# A minibinder against a feline SUMO2-like protein

The binder covers the edge of a β-strand, the helix beside it and a nearby loop on small ubiquitin-related modifier 2-like, a protein from the cat family. All structures and binding outcomes here come from computation, and none has been measured.

Target sequence: MGDEKPMEGVKTESNDYSNLKMVGQNASVGQFSIKMHISLSKIMEAYCEQQDLSMRQIRFQSDGQPINATDTPAQLDMEDEDTIMGSRI

Starting binder, 67 residues: RELEVDAEAGAIVTVELPDGRVVTIASDDERGRPEPDVVAWPAGATVTPSDDPPSPNIRRYTIRLPD

A model of the two together, with the target as the first chain:
């Protein structure tokens, strides 16, 4: 009941996924799960695909710091519930 | 309820549910490792890889939604 499905899709082999929140300009908040070793550019692409946005129009930041295309959650030492902010350039 | 979605390995797909909610999956491109690289879905939903994908370069996922 309580822990019914928070991580099932991303814990099939008990790999390390990070559950991040993506906050968009329309006050929308989406939860994304990404493997800790996968480049954050892939979560940015997924966000843009979901929101029908162009990567060229959006800047992504974590805790006020720009995210490099090759950064991974592991490299940034991100924790569950950390937030990525997407804002128009 | 459960829905099924197919995605090419390494692709990003978006599935609009009948109720207007959207699920986005960035599929893995690693052979033999069908777990998705990124998933975004409504709170309480889960995405699990299928044991029986339609082909080696197509991932199949089951999306399970909360009521």
């Amino acid at each position: 009941m309580g822990d019914e499905k928070p991580m099932e899709g991303v814990k099939t082999e008990s790999n390390d996924y990070s559950n991040l929140k993506m906050v968009g300009q329309n006050a929308s908040v989406g939860q994304f799960s990404i493997k800790m070793h996968i480049s954050l550019s892939k979560i940015m692409e997924a966000y843009c695909e979901q929101q029908d946005l162009s990567m060229r129009q959006i800047r992504f930041q974590s805790d006020g710091q720009p995210i490099n295309a090759t950064d991974t959650p592991a490299q940034l030492d991100m924790e569950d519930e950390d937030t990525i902010m997407g804002s128009r350039i | 309820r459960e829905l099924e979605v197919d995605a090419e390995a390494g692709a990003i797909v978006t599935v609009e549910l009948p109720d207007g909610r959207v699920v986005t999956i960035a599929s893995d491109d690693e052979r033999g490792r069908p777990e998705p690289d990124v998933v975004a879905w409504p709170a309480g939903a889960t995405v699990t890889p299928s044991d029986d994908p339609p082909s080696p370069n197509i991932r199949r996922y089951t999306i399970r939604l909360p009521d």

At the outset, the binder's fourth strand pairs with target Ser33 and Lys35, while binder Val38 sits among target Phe32, Ile34, Lys42 and Ile43. Each step modifies the current lead, initially this design, and is compared with it. Replacements are always in the binder and carry forward only when they yield a new lead.

## The strand edge and its flanks

Introducing tyrosine in place of Val22, leucine in place of Glu35, arginine in place of Ala40 and valine in place of Thr48 is predicted to disfavor binding. The variant cannot be placed reliably. Ala40 lies against target Phe32, where arginine may be too large, though no replacement is tested alone.

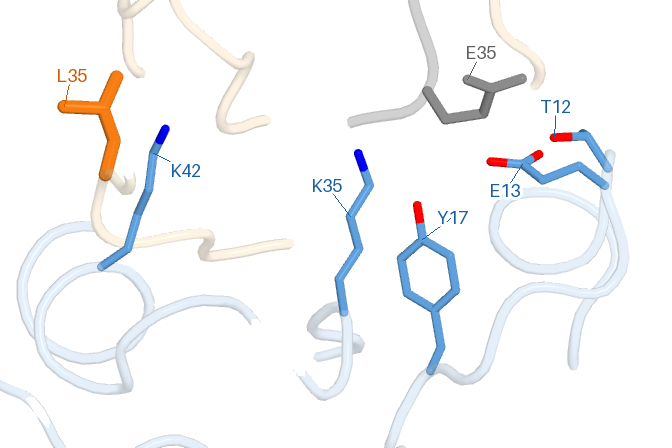
Leucine (orange) in place of Glu35 (gray), overlaid on the earlier pose near target Tyr17, Lys35 and Lys42 (blue). Dashes in these pictures mark polar contacts in a single prediction; only those that persist from model to model count as bonds in the text.

It would seem that valine in place of Thr24, with alanine in place of Ile58, leaves predicted affinity lower. Thr24 rests on target Ala46, whereas Ile58 has no lasting target contact. With the variant's position uncertain, the contacts do not explain the loss.

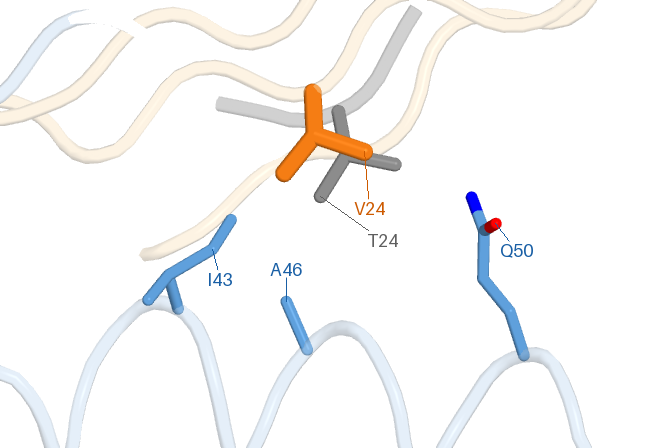
Valine in place of Thr24, near target Ile43, Ala46 and Gln50.

With serine in place of Ala40 and glutamate in place of Thr48, the modelled grip tightens, giving a new lead. Ser40 stays against target Phe32 and adds a hydrogen bond to the target's Gln31 backbone, while binder Thr24 gains one to target Gln50. Glu48 remains off the interface, so a small hydroxyl-bearing side chain at the strand edge is the likelier contributor.

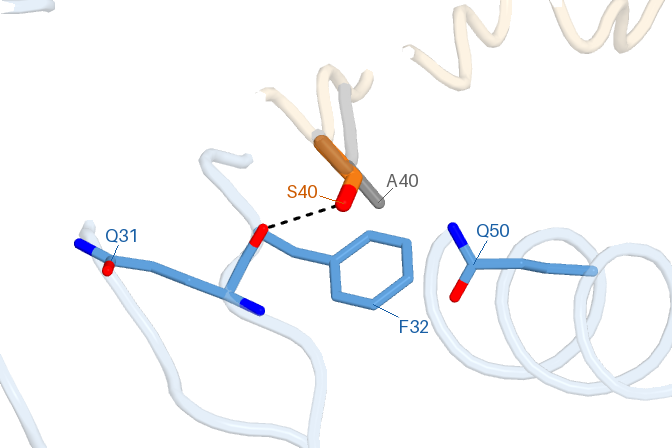
Serine in place of Ala40, near target Gln31, Phe32 and Gln50.

Given arginine in place of Gly32 and histidine in place of Trp41, predicted binding goes up, and both are retained. Tryptophan lies against target Gly9, Val10 and Ser33; the smaller histidine only grazes target Gln31. Arg32 finds no steady partner, and binder Val38 loses target Phe32. These contacts do not account for the gain.

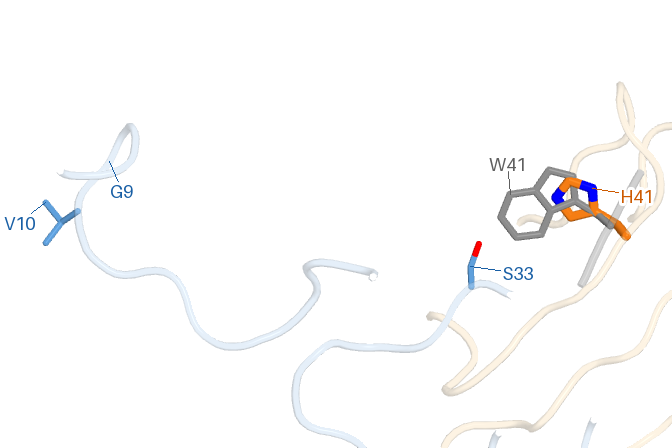
Histidine in place of Trp41, near target Gly9, Val10 and Ser33.

The next change is glutamine in place of Asp29 and asparagine in place of Val39; the computed hold is far looser. No dependable arrangement emerges. Asp29 only brushes target Lys42, but Val39 pairs backbone to backbone with target Ser33. Asparagine suits a β-strand less well than valine and may unsettle that pairing.

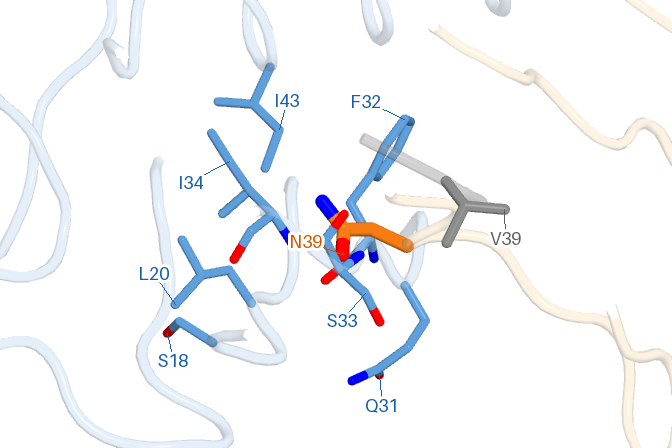
Asparagine in place of Val39, overlaid on the earlier pose near target Phe32, Ser33 and Ile34.

## The helix face and the binder's loop

Combining alanine in place of Ile12, alanine in place of Asp28, valine in place of Pro36 and tyrosine in place of Val38 strongly disfavors predicted binding. The complex is poorly defined. In the lead, Ile12 covers target Glu45, Ala46 and Glu49, Asp28 forms a salt bridge with target Lys35, and the Pro36 backbone bonds to target Tyr17. Tyrosine may overfill the groove that holds Val38, but any of these replacements could be responsible.

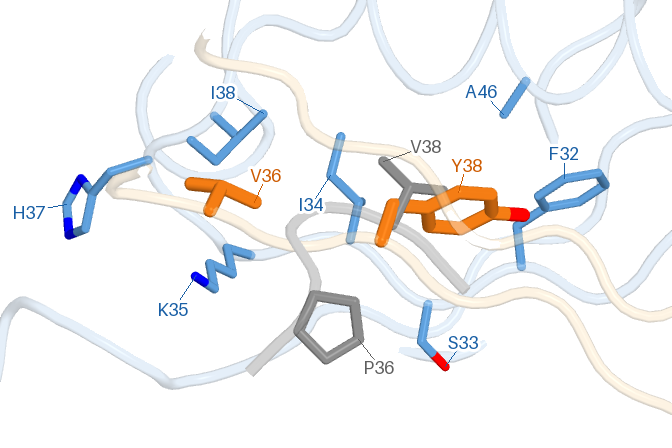
Tyrosine in place of Val38 and valine in place of Pro36, overlaid on the earlier pose near target Phe32, Ile34 and Ala46.

Proline in place of Glu8, with aspartate in place of Arg33, seems to leave computed affinity much lower. The model settles on no clear placement. Arg33 hydrogen-bonds to target Ser14 in the lead. Glu8 is off the interface, but proline lacks a backbone NH and could distort the binder's first strand.

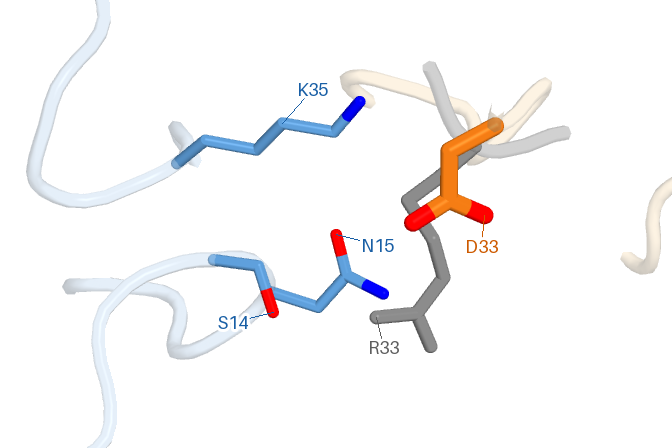
Aspartate in place of Arg33, overlaid on the earlier pose near target Ser14, Asn15 and Lys35.

With arginine in place of Glu4, alanine in place of Thr24, aspartate in place of Arg33 and alanine in place of Ser50, the predicted grip tightens, and this becomes the lead. Asp33 trades the bond to target Ser14 for one to Asn15 and a salt bridge with Lys35. An acid plausibly suits that lysine, which points to Pro8 as the previous step's problem. Ala24 keeps target Ala46 but gives up the bond to Gln50, now made by the backbone of binder Val22. Binder Thr14 gains target Glu49, binder Ala26 eases off target Lys42, and positions 4 and 50 remain uninvolved.

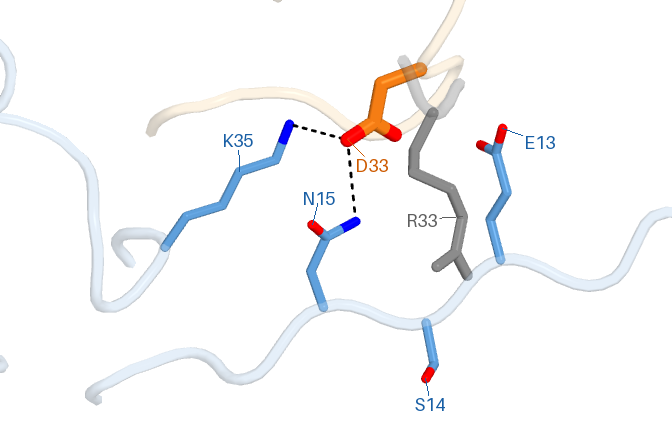
Aspartate in place of Arg33, near target Ser14, Asn15 and Lys35.

Given lysine in place of Glu35 and lysine in place of Ser40, modelled binding goes down sharply. No trustworthy complex results. In the lead, Glu35 hydrogen-bonds to target Asn15, Tyr17 and Lys35, and Ser40 now bonds to target Gln50. Positive charge near the target's lysine may be repelled, while lysine at 40, like arginine earlier, may lack room.

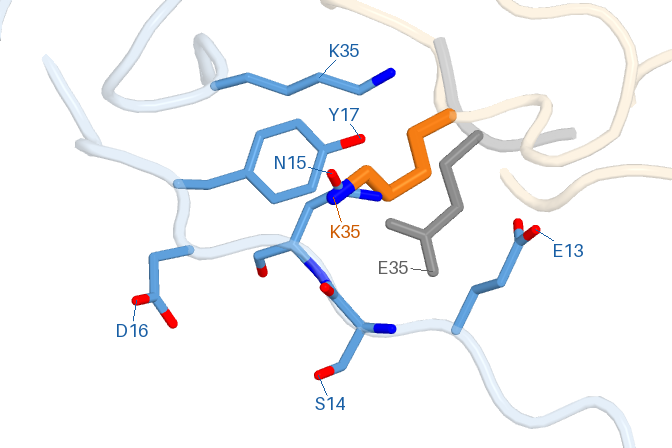
Lysine in place of Glu35, overlaid on the earlier pose near target Asn15, Tyr17 and Lys35.

Another step puts tyrosine in place of Ile12, tryptophan in place of Asp28, proline in place of Asp33 and aspartate in place of Glu35; the expected hold is much looser. The binding mode is unresolved. Removing the acids at 28 and 33 forfeits their salt bridges with target Lys35, a plausible cause, and tyrosine may also crowd the target's helix.

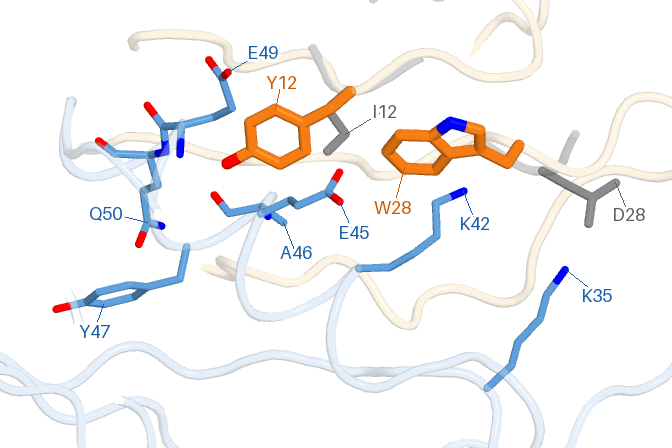
Tyrosine in place of Ile12 and tryptophan in place of Asp28, overlaid on the earlier pose near target Lys35, Ala46 and Glu49.

## The groove and its rim

Introducing proline in place of Thr14, isoleucine in place of Val22, lysine in place of Pro34 and isoleucine in place of Val38 is predicted to disfavor binding greatly. The binder shifts. Ile38 keeps valine's partners and adds target Phe32, Pro14 still meets target Glu49, Lys34 has no steady contact, and binder Arg21 and Val23 reach the helix. However, Ile22 loses target Gln50, binder Ile12 and Ala24 leave target Ala46, and binder Asp28 parts from target Lys35. The new contacts apparently do not compensate.

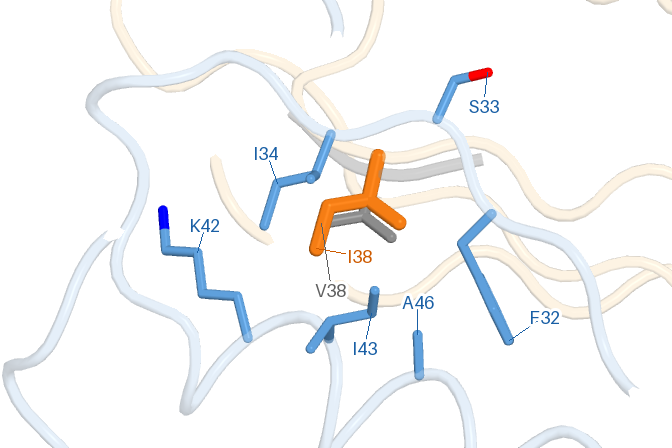
Isoleucine in place of Val38, near target Phe32, Ile34, Lys42 and Ile43.

It appears that tyrosine in place of Ile12, with alanine in place of Val38, leaves predicted affinity far lower. The variant has no well-defined position. Alanine probably underfills the groove between target Ile34 and Ile43, and tyrosine may fit the helix face poorly; the two effects cannot be separated.

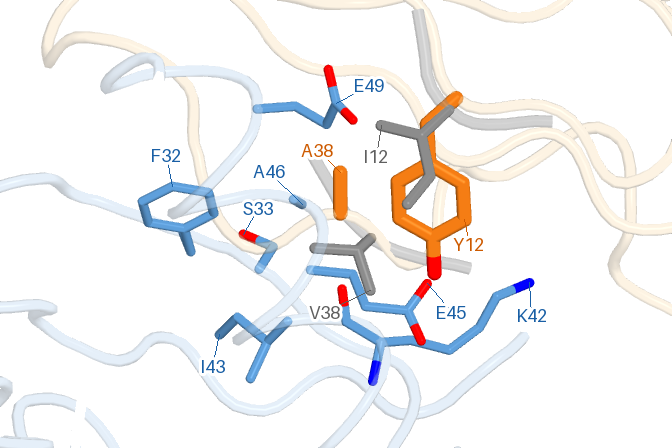
Tyrosine in place of Ile12 and alanine in place of Val38, overlaid on the earlier pose near target Ile43, Ala46 and Glu49.

With leucine in place of Pro34 and phenylalanine in place of Pro36, the computed grip loosens greatly. Docking becomes uncertain. Pro34 has no lasting target contact, and Pro36 bonds to target Tyr17 through its backbone, so the prolines may serve mainly to hold the loop's shape.

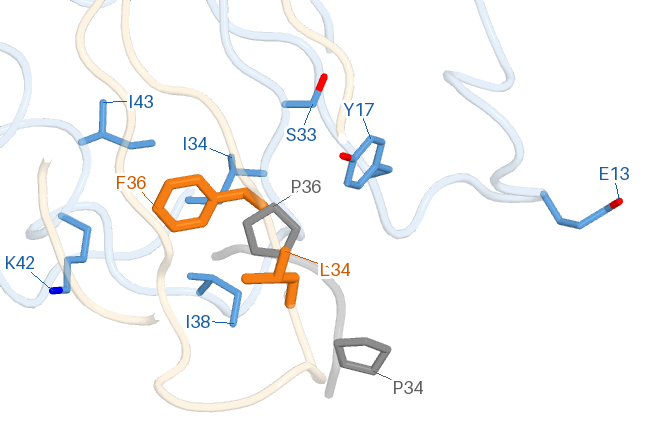
Leucine in place of Pro34 and phenylalanine in place of Pro36, near target Tyr17, Ile34 and Ile38.

Given leucine in place of Ile12, leucine in place of Ala26, lysine in place of Asp28 and tyrosine in place of Glu35, predicted binding falls steeply. No convincing arrangement is found. Lys28 puts a like charge where aspartate pairs with target Lys35, and Tyr35 removes another nearby acid. The leucines could also disturb the fit along the target's helix, where Ala26 only skims Lys42.

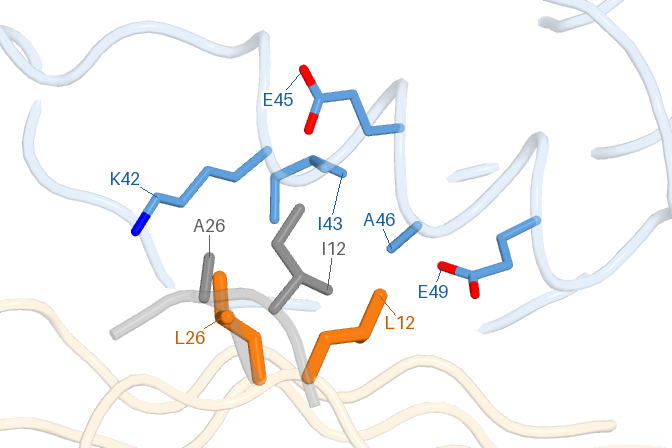
Leucines in place of Ile12 and Ala26, near target Lys42, Glu45, Ala46 and Glu49.

## The paired strand and the periphery

The following change is glutamate in place of Asp33 and leucine in place of Asp37; the modelled hold is far looser. The binder's placement is unreliable. Asp37 pairs with the backbone of target Lys35 and forms salt bridges with target Lys35 and Lys42. Glutamate preserves the charge at 33, so the uncharged leucine is the likelier cause.

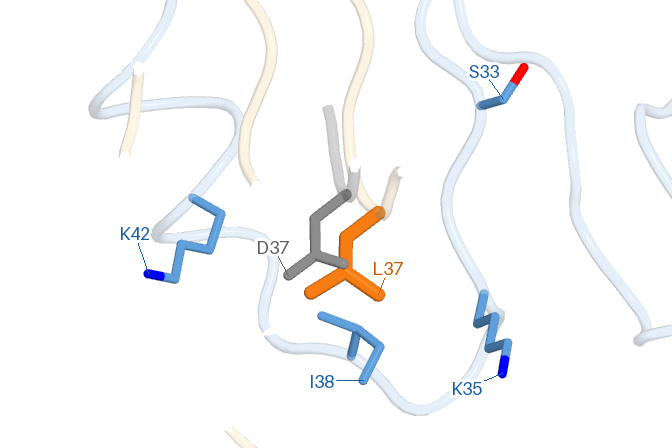
Leucine in place of Asp37, near target Lys35, Ile38 and Lys42.

Combining glycine in place of Arg1, valine in place of Leu3, aspartate in place of Arg31 and valine in place of Ile58 favors predicted binding and gives a new lead. None of these positions contacts the target steadily, before or after. The contacts leave the gain unexplained, although a more negative binder might suit the target's nearby lysines.

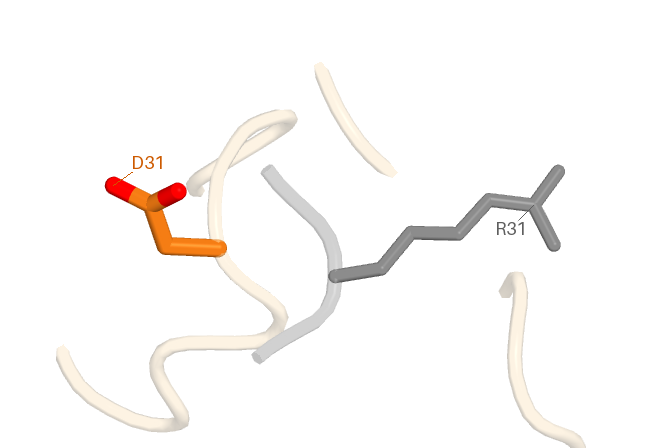
Aspartate in place of Arg31, with the old binder overlaid on the new pose and no target residue close enough to draw.

It would seem that valine in place of Ile12, arginine in place of Ala24, threonine in place of Asp37 and leucine in place of Val39 leave computed affinity much lower. The binder sits differently. Val12 leaves the helix, and Arg24 trades target Ala46 for a salt bridge with Glu49. Thr37 meets target Ile34 and Ile43, and Leu39 lies against target Lys42, Ile43 and Ala46. The strand pairing and Asp37's salt bridges are gone, probably outweighing these additions.

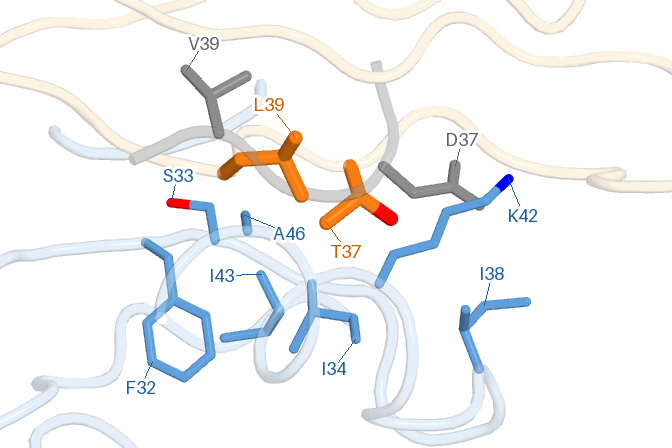
Threonine in place of Asp37 and leucine in place of Val39, near target Ile34, Lys42, Ile43 and Ala46.

## The assembled interface

The best design is the lead that acquires Gly1, Val3, Asp31 and Val58. It also retains Arg4, Ala24, Arg32, Asp33, Ser40, His41, Glu48 and Ala50. Its interface is modelled with confidence, and its predicted binding far exceeds that of the start.

Final sequence: GEVRVDAEAGAIVTVELPDGRVVAIASDDEDRDPEPDVVSHPAGATVEPADDPPSPNVRRYTIRLPD

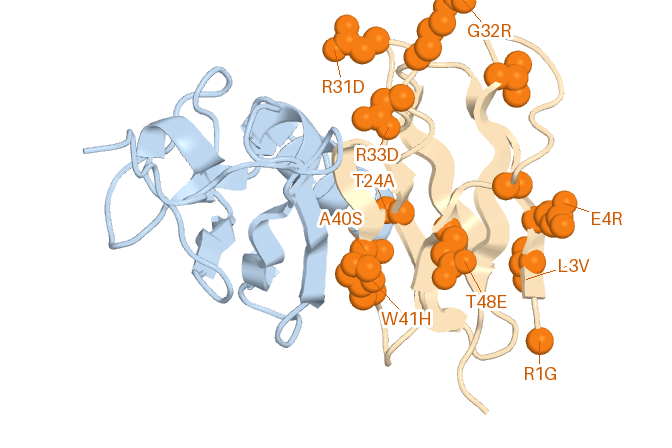
The final complex, with the target pale blue, the binder pale orange and side chains that differ from the start as orange spheres.

Because replacements come in groups, individual preferences remain inferences. The predictions favor a binder strand that extends the target's sheet, with Asp37, Val39 and His41 pairing with target Lys35, Ser33 and Gln31. They favor valine at 38 in the groove, a small polar residue at 40 beside target Phe32 and Gln50, and isoleucine at 12 and alanine at 24 against target Ala46. Acids at binder positions 28, 33, 35 and 37 suit target Lys35, Lys42 and Asn15, and prolines at 34 and 36 probably shape the loop. The predictions argue against neutral or positive substitutes for those acids, long basic side chains at 40, resizing 12 or 38, and replacements likely to disrupt the binder's strands.